# Substitutions in an antibody Fv modelled against a VRR-NUC domain protein

The target was a VRR-NUC domain protein from Bacteroidota.

Target sequence (residues written without a prefix): MSEIQLQSKCFQWLWNNYPQTRRKFFHVPNGGSRNAVEGMQLKASGVVAGIPDCVLIHMGNAYGFEMKTQSGKVSPEQQKVHKVWQDDGTPVYIIRSFEEFQFEIFTIIGEPKKEVAA

Starting Fv (heavy chain H: and light chain L:, each numbered sequentially): VH: QVQLVQSGAEVKKPGSSVKVSCKASGGTNDRYKINWVRQAPGQGLEWMGGILVLIGIPNYAQKFQGRVTITADKSTSTAYMELSSLRSEDTAVYYCARQDFSPSYTTWYFPVWGQGTTVTVSS VL: QSVLTQPPSASGTPGQRVTISCSGSSSNIGSDSVNWYQQLPGTAPKLLIYDNNERPSGVPDRFSGSKSGTSASLAISGLQSEDEADYYCAAYDDSLDENVFGGGIKLTVL

In silico complex, binder last:
């Protein structure tokens, strides 16, 4: 399973089972540029290398999620960002499986809400 | 020394439902999933679905979506599989199997299986 | 019809090496690890090989697994009469979002 497949599966599951997280869990787009000129323009606009792939906002707190294949490594840029966030009290989770994502969401939020009319 | 013990054999009529239990013992962590796999007489293994026991959130094979309900009671470490609208082709041995996971790895294999529960659907 | 394809049977004589095949696709064997289960008559399946080529404790080293592209193989060297069983390959399928099994192969030891 690729990182994007894992990320998509996690997002869809969260959307369907935890409707209270809609618009509070999102992918952080880190630019589409492949050349040096476009890369400089993105950095100047505030794109930061190593930002976690996804962020959850829950009860006023932020939680980072880094999606990895089973063998994928956390890059040096990611490690620097993860440390900065963690030192500020913002957890960052490394997610290598759908089941681990489900486990961490349960730990953060608790039971999924049952759908109620409206 | 994880063990899975299943409920006993059942004989059911077409159109009814069956609920099979699977009790886990001997484990030391909450990072596991109970999967359900069936085997019709003389046939191969067929995955039906699974559940994260701590969370109680199931997933299902498309073939069984709408007929199977998988639940868990985390206080007793027991998973349940209920199959509704039974037909004669649902006659099979139903197994539960444990899958483990951790922050550092994903497993897609089942190291521990229950003894199986024979369900016979006949008029 | 099984998502993973195995021949229905294989045979060998004691002491021989037998190779059991499993064929899949890019959405299962091509993307995810292959696992193998042995099922003796009247018993539950037993994990034999995991993560393509790893053996659980208690499985003899005469059982070995490998994978190439969308295909996997289980090799049994030094065949013994107790190896007579059904053998299933298994993998996760990314497209179906399901665990899938081969149809099983009955190994007969003559």
């Amino acid at each position: 399973m690729s990182e994007i497949q894992l990320q998509s599966k996690c997002f869809q599951w969260l959307w369907n089972n935890y409707p209270q997280t809609r618009r509070k869990f999102f992918h952080v787009p880190n630019g589409g540029s492949r050349n040096a000129v476009e890369g400089m323009q993105l950095k100047a606009s505030g794109v930061v290398a190593g930002i976690p792939d996804c962020v959850l906002i829950h009860m006023g707190n932020a939680y980072g999620f880094e999606m990895k294949t089973q063998s994928g490594k956390v890059s040096p840029e990611q490690q620097k960002v993860h440390k900065v966030w963690q030192d500020d009290g913002t957890p960052v989770y490394i997610i290598r499986s759908f089941e681990e994502f489900q486990f961490e969401i349960f730990t953060i939020i608790g039971e999924p809400k049952k759908e109620v009319a409206a | 020394q994880v063990q899975l013990v299943q409920s006993g054999a059942e004989v059911k009529k077409p159109g009814s439902s069956v609920k099979v239990s699977c009790k886990a013992s001997g484990g030391t962590n909450d990072r596991y999933k109970i999967n359900w796999v069936r085997q019709a007489p003389g046939q191969g293994l067929e995955w039906m679905g699974g559940i994260l026991v701590l969370i109680g959130i199931p997933n299902y094979a498309q073939k069984f979506q709408g007929r199977v309900t998988i639940t868990a009671d985390k206080s007793t470490s027991t998973a349940y599989m209920e199959l509704s609208s039974l037909r004669s082709e649902d006659t099979a041995v139903y197994y539960c199997a444990r899958q483990d996971f951790s922050p550092s790895y994903t497993t897609w294999y089942f190291p521990v299986w229950g003894q199986g529960t024979t369900v016979t659907v006949s008029s | 019809q099984s998502v993973l394809t195995q021949p229905p049977s294989a045979s060998g004589t004691p002491g021989q090496r037998v190779t059991i095949s499993c064929s899949g696709s890019s959405s299962n064997i091509g993307s995810d690890s292959v696992n193998w289960y042995q099922q003796l008559p009247g018993t539950a399946p037993k994990l034999l090989i995991y993560d393509n080529n790893e053996r659980p404790s208690g499985v003899p080293d005469r059982f070995s697994g490998s994978k190439s592209g969308t295909s996997a193989s289980l090799a049994i060297s030094g065949l013994q009469s107790e190896d007579e069983a059904d053998y299933y390959c298994a993998a996760y399928d990314d497209s179906l979002d399901e665990n899938v099994f081969g149809g099983g192969i009955k190994l007969t030891v003559l």

All structures and binding outcomes were computational predictions, and none was measured.

## Round 1: H:R31L + H:L54W

In the starting template, H:R31 in CDR-H1 formed salt bridges with target E100 and E104 and lay against F103. H:L54 in CDR-H2 contacted F103 and F106 on the same helix. Carrying H:R31L + H:L54W, the modelled complex appeared less stable than the template, which was retained.

The variant could not be placed reliably on the target. Loss of the positive charge or crowding by tryptophan may have been responsible, but the two were not separated.

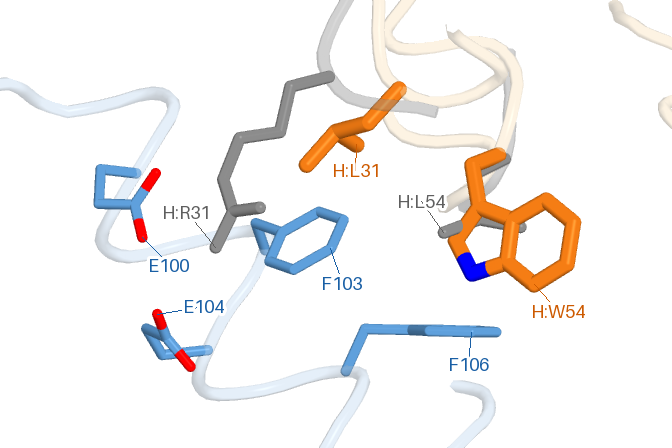
H:R31L + H:L54W overlaid on the template's pose near E100, F103, E104 and F106, with old side chains gray, new ones orange and target residues blue. Only one of the repeated predictions is pictured each time, with dashes for its possible hydrogen bonds; the discussion ignores those that don't recur across predictions.

## Round 2: H:I57H

H:I57 in CDR-H2, which rested against target W13 and P112, was changed to histidine. The variant was predicted to bind more tightly than the template and replaced it.

The histidine only grazed W13 and Q102. Elsewhere, H:L52 and H:I55 gained contact with F103, H:R31 exchanged its E100 salt bridge for a hydrogen bond to T107, and H:P103 eased away from E100. Any benefit may have come from this resettling of the loops in this particular template, more than from histidine itself.

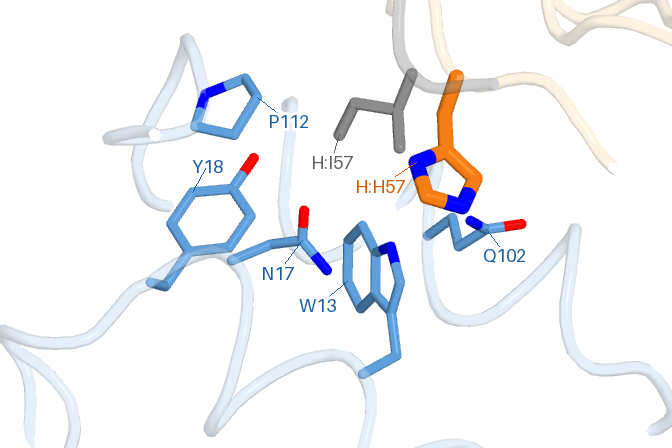
H:I57H with target W13, N17, Y18, Q102 and P112.

## Round 3: H:Y32W

Tryptophan replaced H:Y32, a CDR-H1 residue in marginal contact with target F103. The substitution was predicted to be strongly unfavorable for binding and was not kept.

No dependable binding geometry emerged. Since the tyrosine had little direct contact to lose, the larger indole may have disturbed the arrangement of the antibody's own loops.

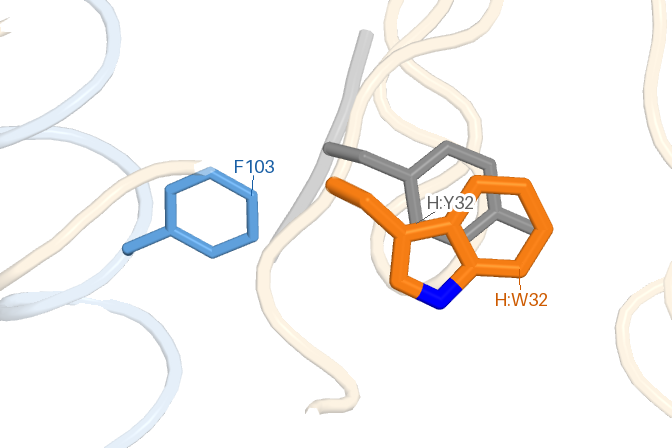
H:Y32W beside target F103.

## Round 4: H:R31M

H:R31, which now lay against F103, paired with E104 and hydrogen-bonded to T107, was changed to methionine. The expected effect on affinity was severely detrimental, and the template stood.

The variant's position on the target was uncertain. Methionine offered a long, flexible side chain without a guanidinium group, so the result suggested that arginine's charge and hydrogen bonding mattered beyond its nonpolar contact.

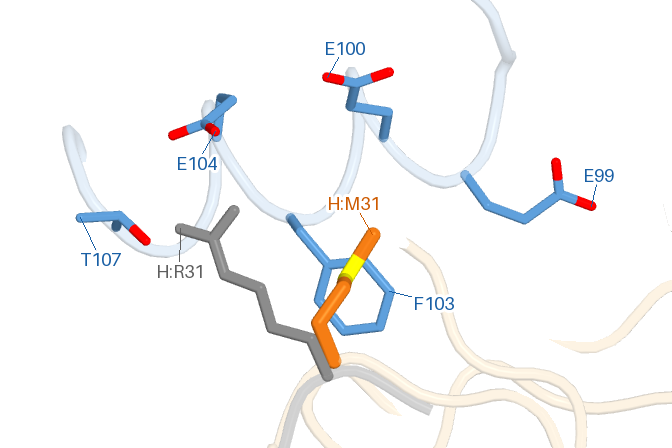
H:R31M overlaid on the template's pose, with target E99, E100, F103, E104 and T107.

## Round 5: H:P103N

Asparagine replaced H:P103 in CDR-H3, which only brushed target E100 and E104. With this substitution, the computed complex appeared far less stable than the template, so proline stayed.

The modelling gave no trustworthy pose, and the proline's sparse contacts did not explain the loss. Its ring may have restrained the backbone in a shape suited to binding.

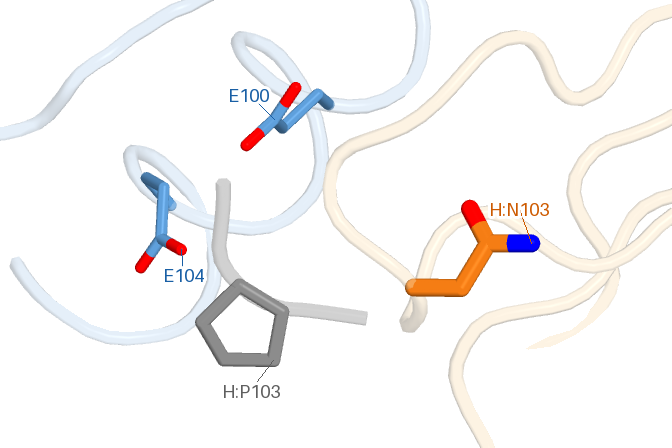
H:P103N overlaid on the template's pose near target E100 and E104.

## Round 6: H:S102Y + H:S104G

The serines flanking that proline were changed to tyrosine and glycine. H:S102 had scarcely reached target E100, while H:S104 hydrogen-bonded to it through the backbone. Relative to the template, the variant was predicted to bind much more tightly, and both substitutions were carried forward.

H:Y102 remained at the fringe of E100, and H:G104 kept the backbone bond. H:H57 settled against Q102, and H:W108 lost its packing with R96. These small shifts did not account for so large a gain. Glycine may have relieved backbone strain, or tyrosine may have braced the loop, but neither was tested alone.

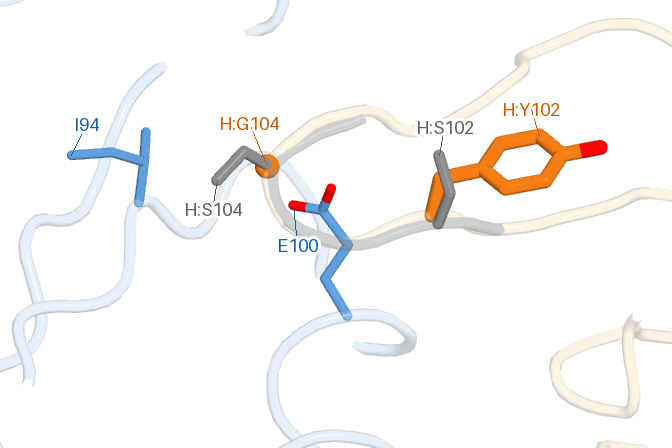
H:S102Y + H:S104G with target I94 and E100.

## Round 7: H:D30R + L:D97R

Two aspartates became arginines: H:D30 in CDR-H1, which lightly touched target F103, and L:D97 in CDR-L3, which formed a salt bridge with K9. The pair was computed to be highly unfavorable for binding and was discarded.

H:R30 stayed peripheral, whereas L:R97 put a positive charge close to K9. The H:G104 bond to E100 disappeared, as did H:W108 packing and L:D32 hydrogen bonding at Q70. Turning attraction to K9 into repulsion was the likeliest cause, although H:D30R could have contributed.

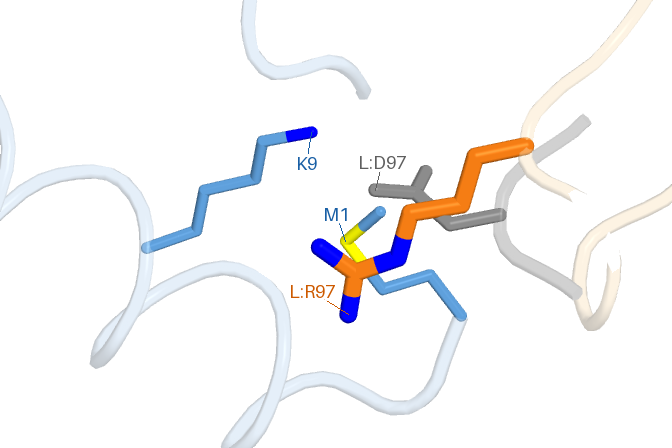
L:D97R with target M1 and K9.

## Round 8: H:R31F + H:I55E

Phenylalanine replaced H:R31, the partner of F103, E104 and T107. Glutamate replaced H:I55 in CDR-H2, which nestled against Q102, F103, F106 and P112. The predicted effect on affinity was strongly detrimental, and the template was unchanged.

No reliable pose was obtained. Like leucine and methionine, phenylalanine could not reproduce the arginine's polar bonds, while glutamate would have brought a charge to a largely nonpolar patch. Either might have sufficed.

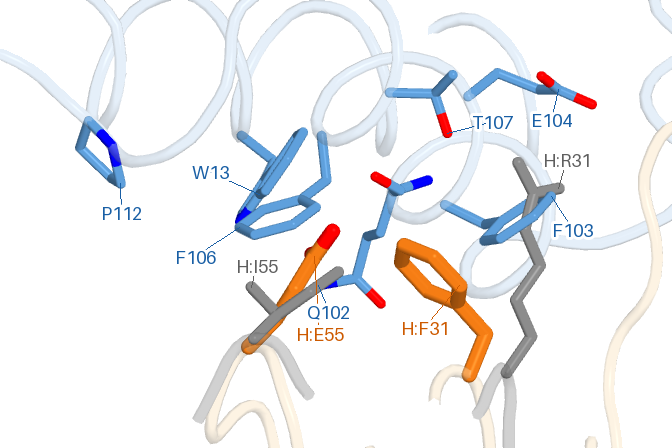
H:R31F + H:I55E with target W13, Q102, F103, E104, F106, T107 and P112.

## Round 9: H:P103W

H:P103, still at the edge of target E100 and E104, was changed to tryptophan. The modelled complex carrying H:P103W appeared much less stable than the template, and the variant was set aside.

The indole lay against target Y93, but L:D32 lost its hydrogen bond and packing with Q70, and L:S33 lost its backbone bond to that residue. The poor outcomes with two such different replacements, asparagine and tryptophan, pointed to a conformational role for proline.

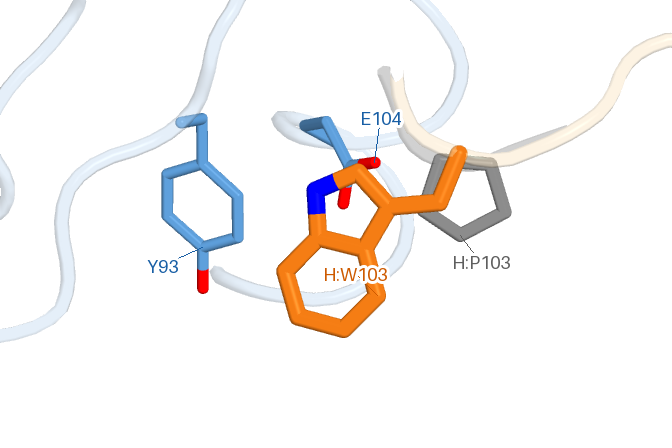
H:P103W with target Y93 and E104.

## Round 10: H:Y32F

This substitution removed the hydroxyl from H:Y32, which skimmed target F103. Variant and template were predicted to bind about equally, and tyrosine was retained.

Phenylalanine made the same faint contact. Taken with H:Y32W, this suggested that ring size mattered here and the hydroxyl was dispensable.

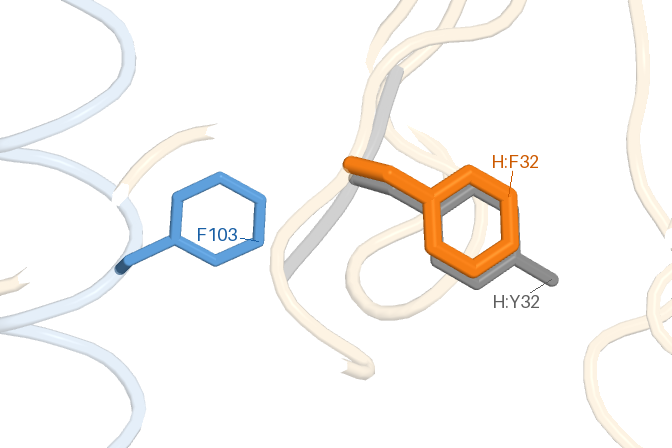
H:Y32F beside target F103.

## Round 11: H:F101I

Isoleucine replaced H:F101 in CDR-H3, whose ring lay against target E99 and F103. The substitution was predicted to be very unfavorable for binding and was not adopted.

Isoleucine kept both contacts and also reached E100. However, H:Y105 lost its backbone bond to E100, and H:T106 gave up its hydrogen bond and packing with S97 while gaining contact with Q70. A branched side chain in place of the flat ring probably shifted the rest of the loop.

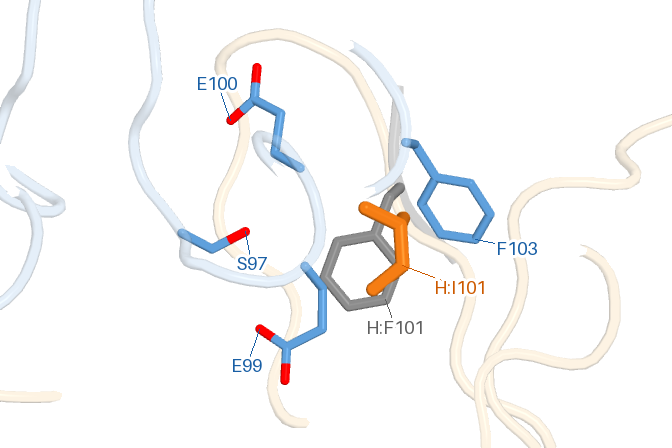
H:F101I with target S97, E99, E100 and F103.

## Round 12: H:F101Y

The same H:F101 ring, seated against E99 and F103, received a hydroxyl. The computed effect on affinity was detrimental, though less so than with isoleucine, and the template remained.

Tyrosine preserved both contacts, but H:W108 packing and the L:D32 hydrogen bond and packing were lost at Q70. An aromatic ring seemed to suit the site, while the hydroxyl may have forced an adjustment that spread across the interface.

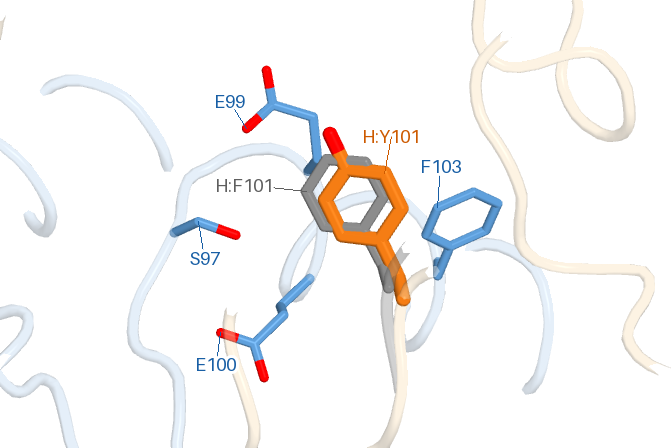
H:F101Y with target S97, E99, E100 and F103.

## Round 13: H:H57I

H:H57, now resting on target Q102, was returned to isoleucine. Carrying this reversion, the predicted complex appeared about as stable as the template, which kept histidine.

Isoleucine made only glancing contact with W13 and Q102, and H:I55 lost its packing with F103. The advantage of histidine in round 2 thus seemed to depend on context, perhaps fading once CDR-H3 had changed.

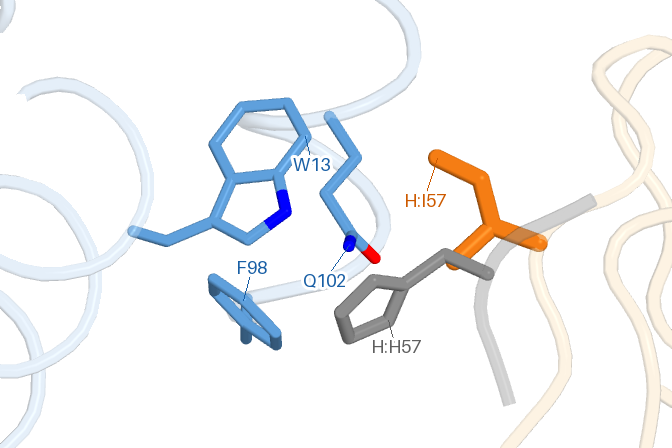
H:H57I with target W13, F98 and Q102.

## Round 14: L:D32E

L:D32 in CDR-L1, which hydrogen-bonded to and lay against the target loop residue Q70, was lengthened to glutamate. The variant was expected to bind about as well as the template and was not carried forward.

Glutamate hydrogen-bonded to both Q70 and the M1 backbone but no longer packed against Q70. The gain and the loss may have offset each other.

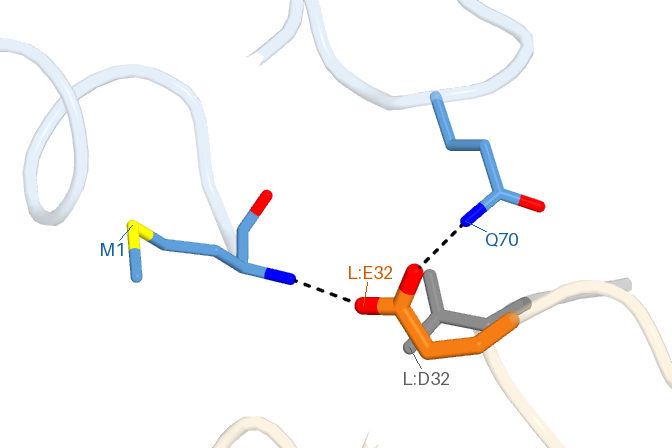
L:D32E with target M1 and Q70.

## Round 15: L:D32Y

Tyrosine replaced the same L:D32, with its hydrogen bond and packing at Q70. The substitution was predicted to be favorable for binding, and the variant became the template.

Tyrosine hydrogen-bonded to the M1 backbone while lying against Q70, and H:W108 gained a hydrogen bond to Q70. The L:S33 bonds to Q70 and the H:Y105 backbone bond to E100 were lost. Because glutamate had also reached M1 without benefit, the gain more plausibly involved the ring's contact with Q70 or the new H:W108 bond.

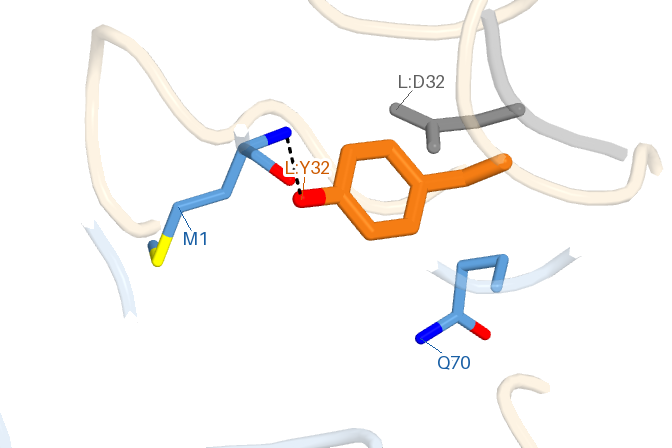
L:D32Y with target M1 and Q70.

## Final design: H:I57H + H:S102Y + H:S104G + L:D32Y

The best design in the series carried these four substitutions. Its interface was modelled with confidence, and it was predicted to bind far better than the starting Fv.

Final sequence: VH: QVQLVQSGAEVKKPGSSVKVSCKASGGTNDRYKINWVRQAPGQGLEWMGGILVLIGHPNYAQKFQGRVTITADKSTSTAYMELSSLRSEDTAVYYCARQDFYPGYTTWYFPVWGQGTTVTVSS VL: QSVLTQPPSASGTPGQRVTISCSGSSSNIGSYSVNWYQQLPGTAPKLLIYDNNERPSGVPDRFSGSKSGTSASLAISGLQSEDEADYYCAAYDDSLDENVFGGGIKLTVL

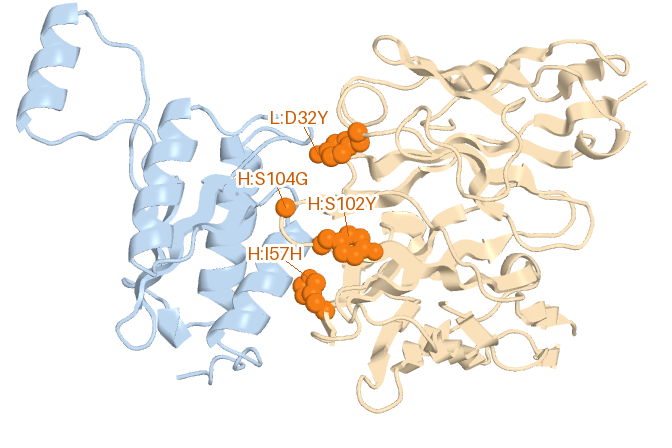
The whole final complex, with the target pale blue, the binder pale orange and side chains differing from the start as orange spheres.

The predictions favored a binder that matched both the nonpolar and acidic parts of the target helix spanning E99 to T107. Hydrophobic H:L52, H:L54, H:I55 and H:F101 covered the patch around F103 and F106, with phenylalanine preferred at H:101. H:R31 and H:K33 supplied positive charges for E104 and E99, as did framework H:K74 for nearby E111, although neither lysine was varied.

In CDR-H3, the predictions favored H:P103 flanked by the H:Y102 and H:G104 pair, with H:T106 hydrogen-bonding to S97 and E100 and H:W108 to Q70. On the light chain, they favored tyrosine at L:32 between M1 and Q70, alongside L:D94 at M1 and acidic L:D97 facing K9. H:32 accepted tyrosine or phenylalanine, and H:57 accepted histidine or isoleucine once CDR-H3 had changed.

The predictions disfavored nonpolar replacements for H:R31, loss of H:P103, tryptophan at H:32, and isoleucine or tyrosine at H:101. On the weaker evidence of paired substitutions, they also argued against extra bulk at H:54, a negative charge at H:55 and a positive charge opposite K9.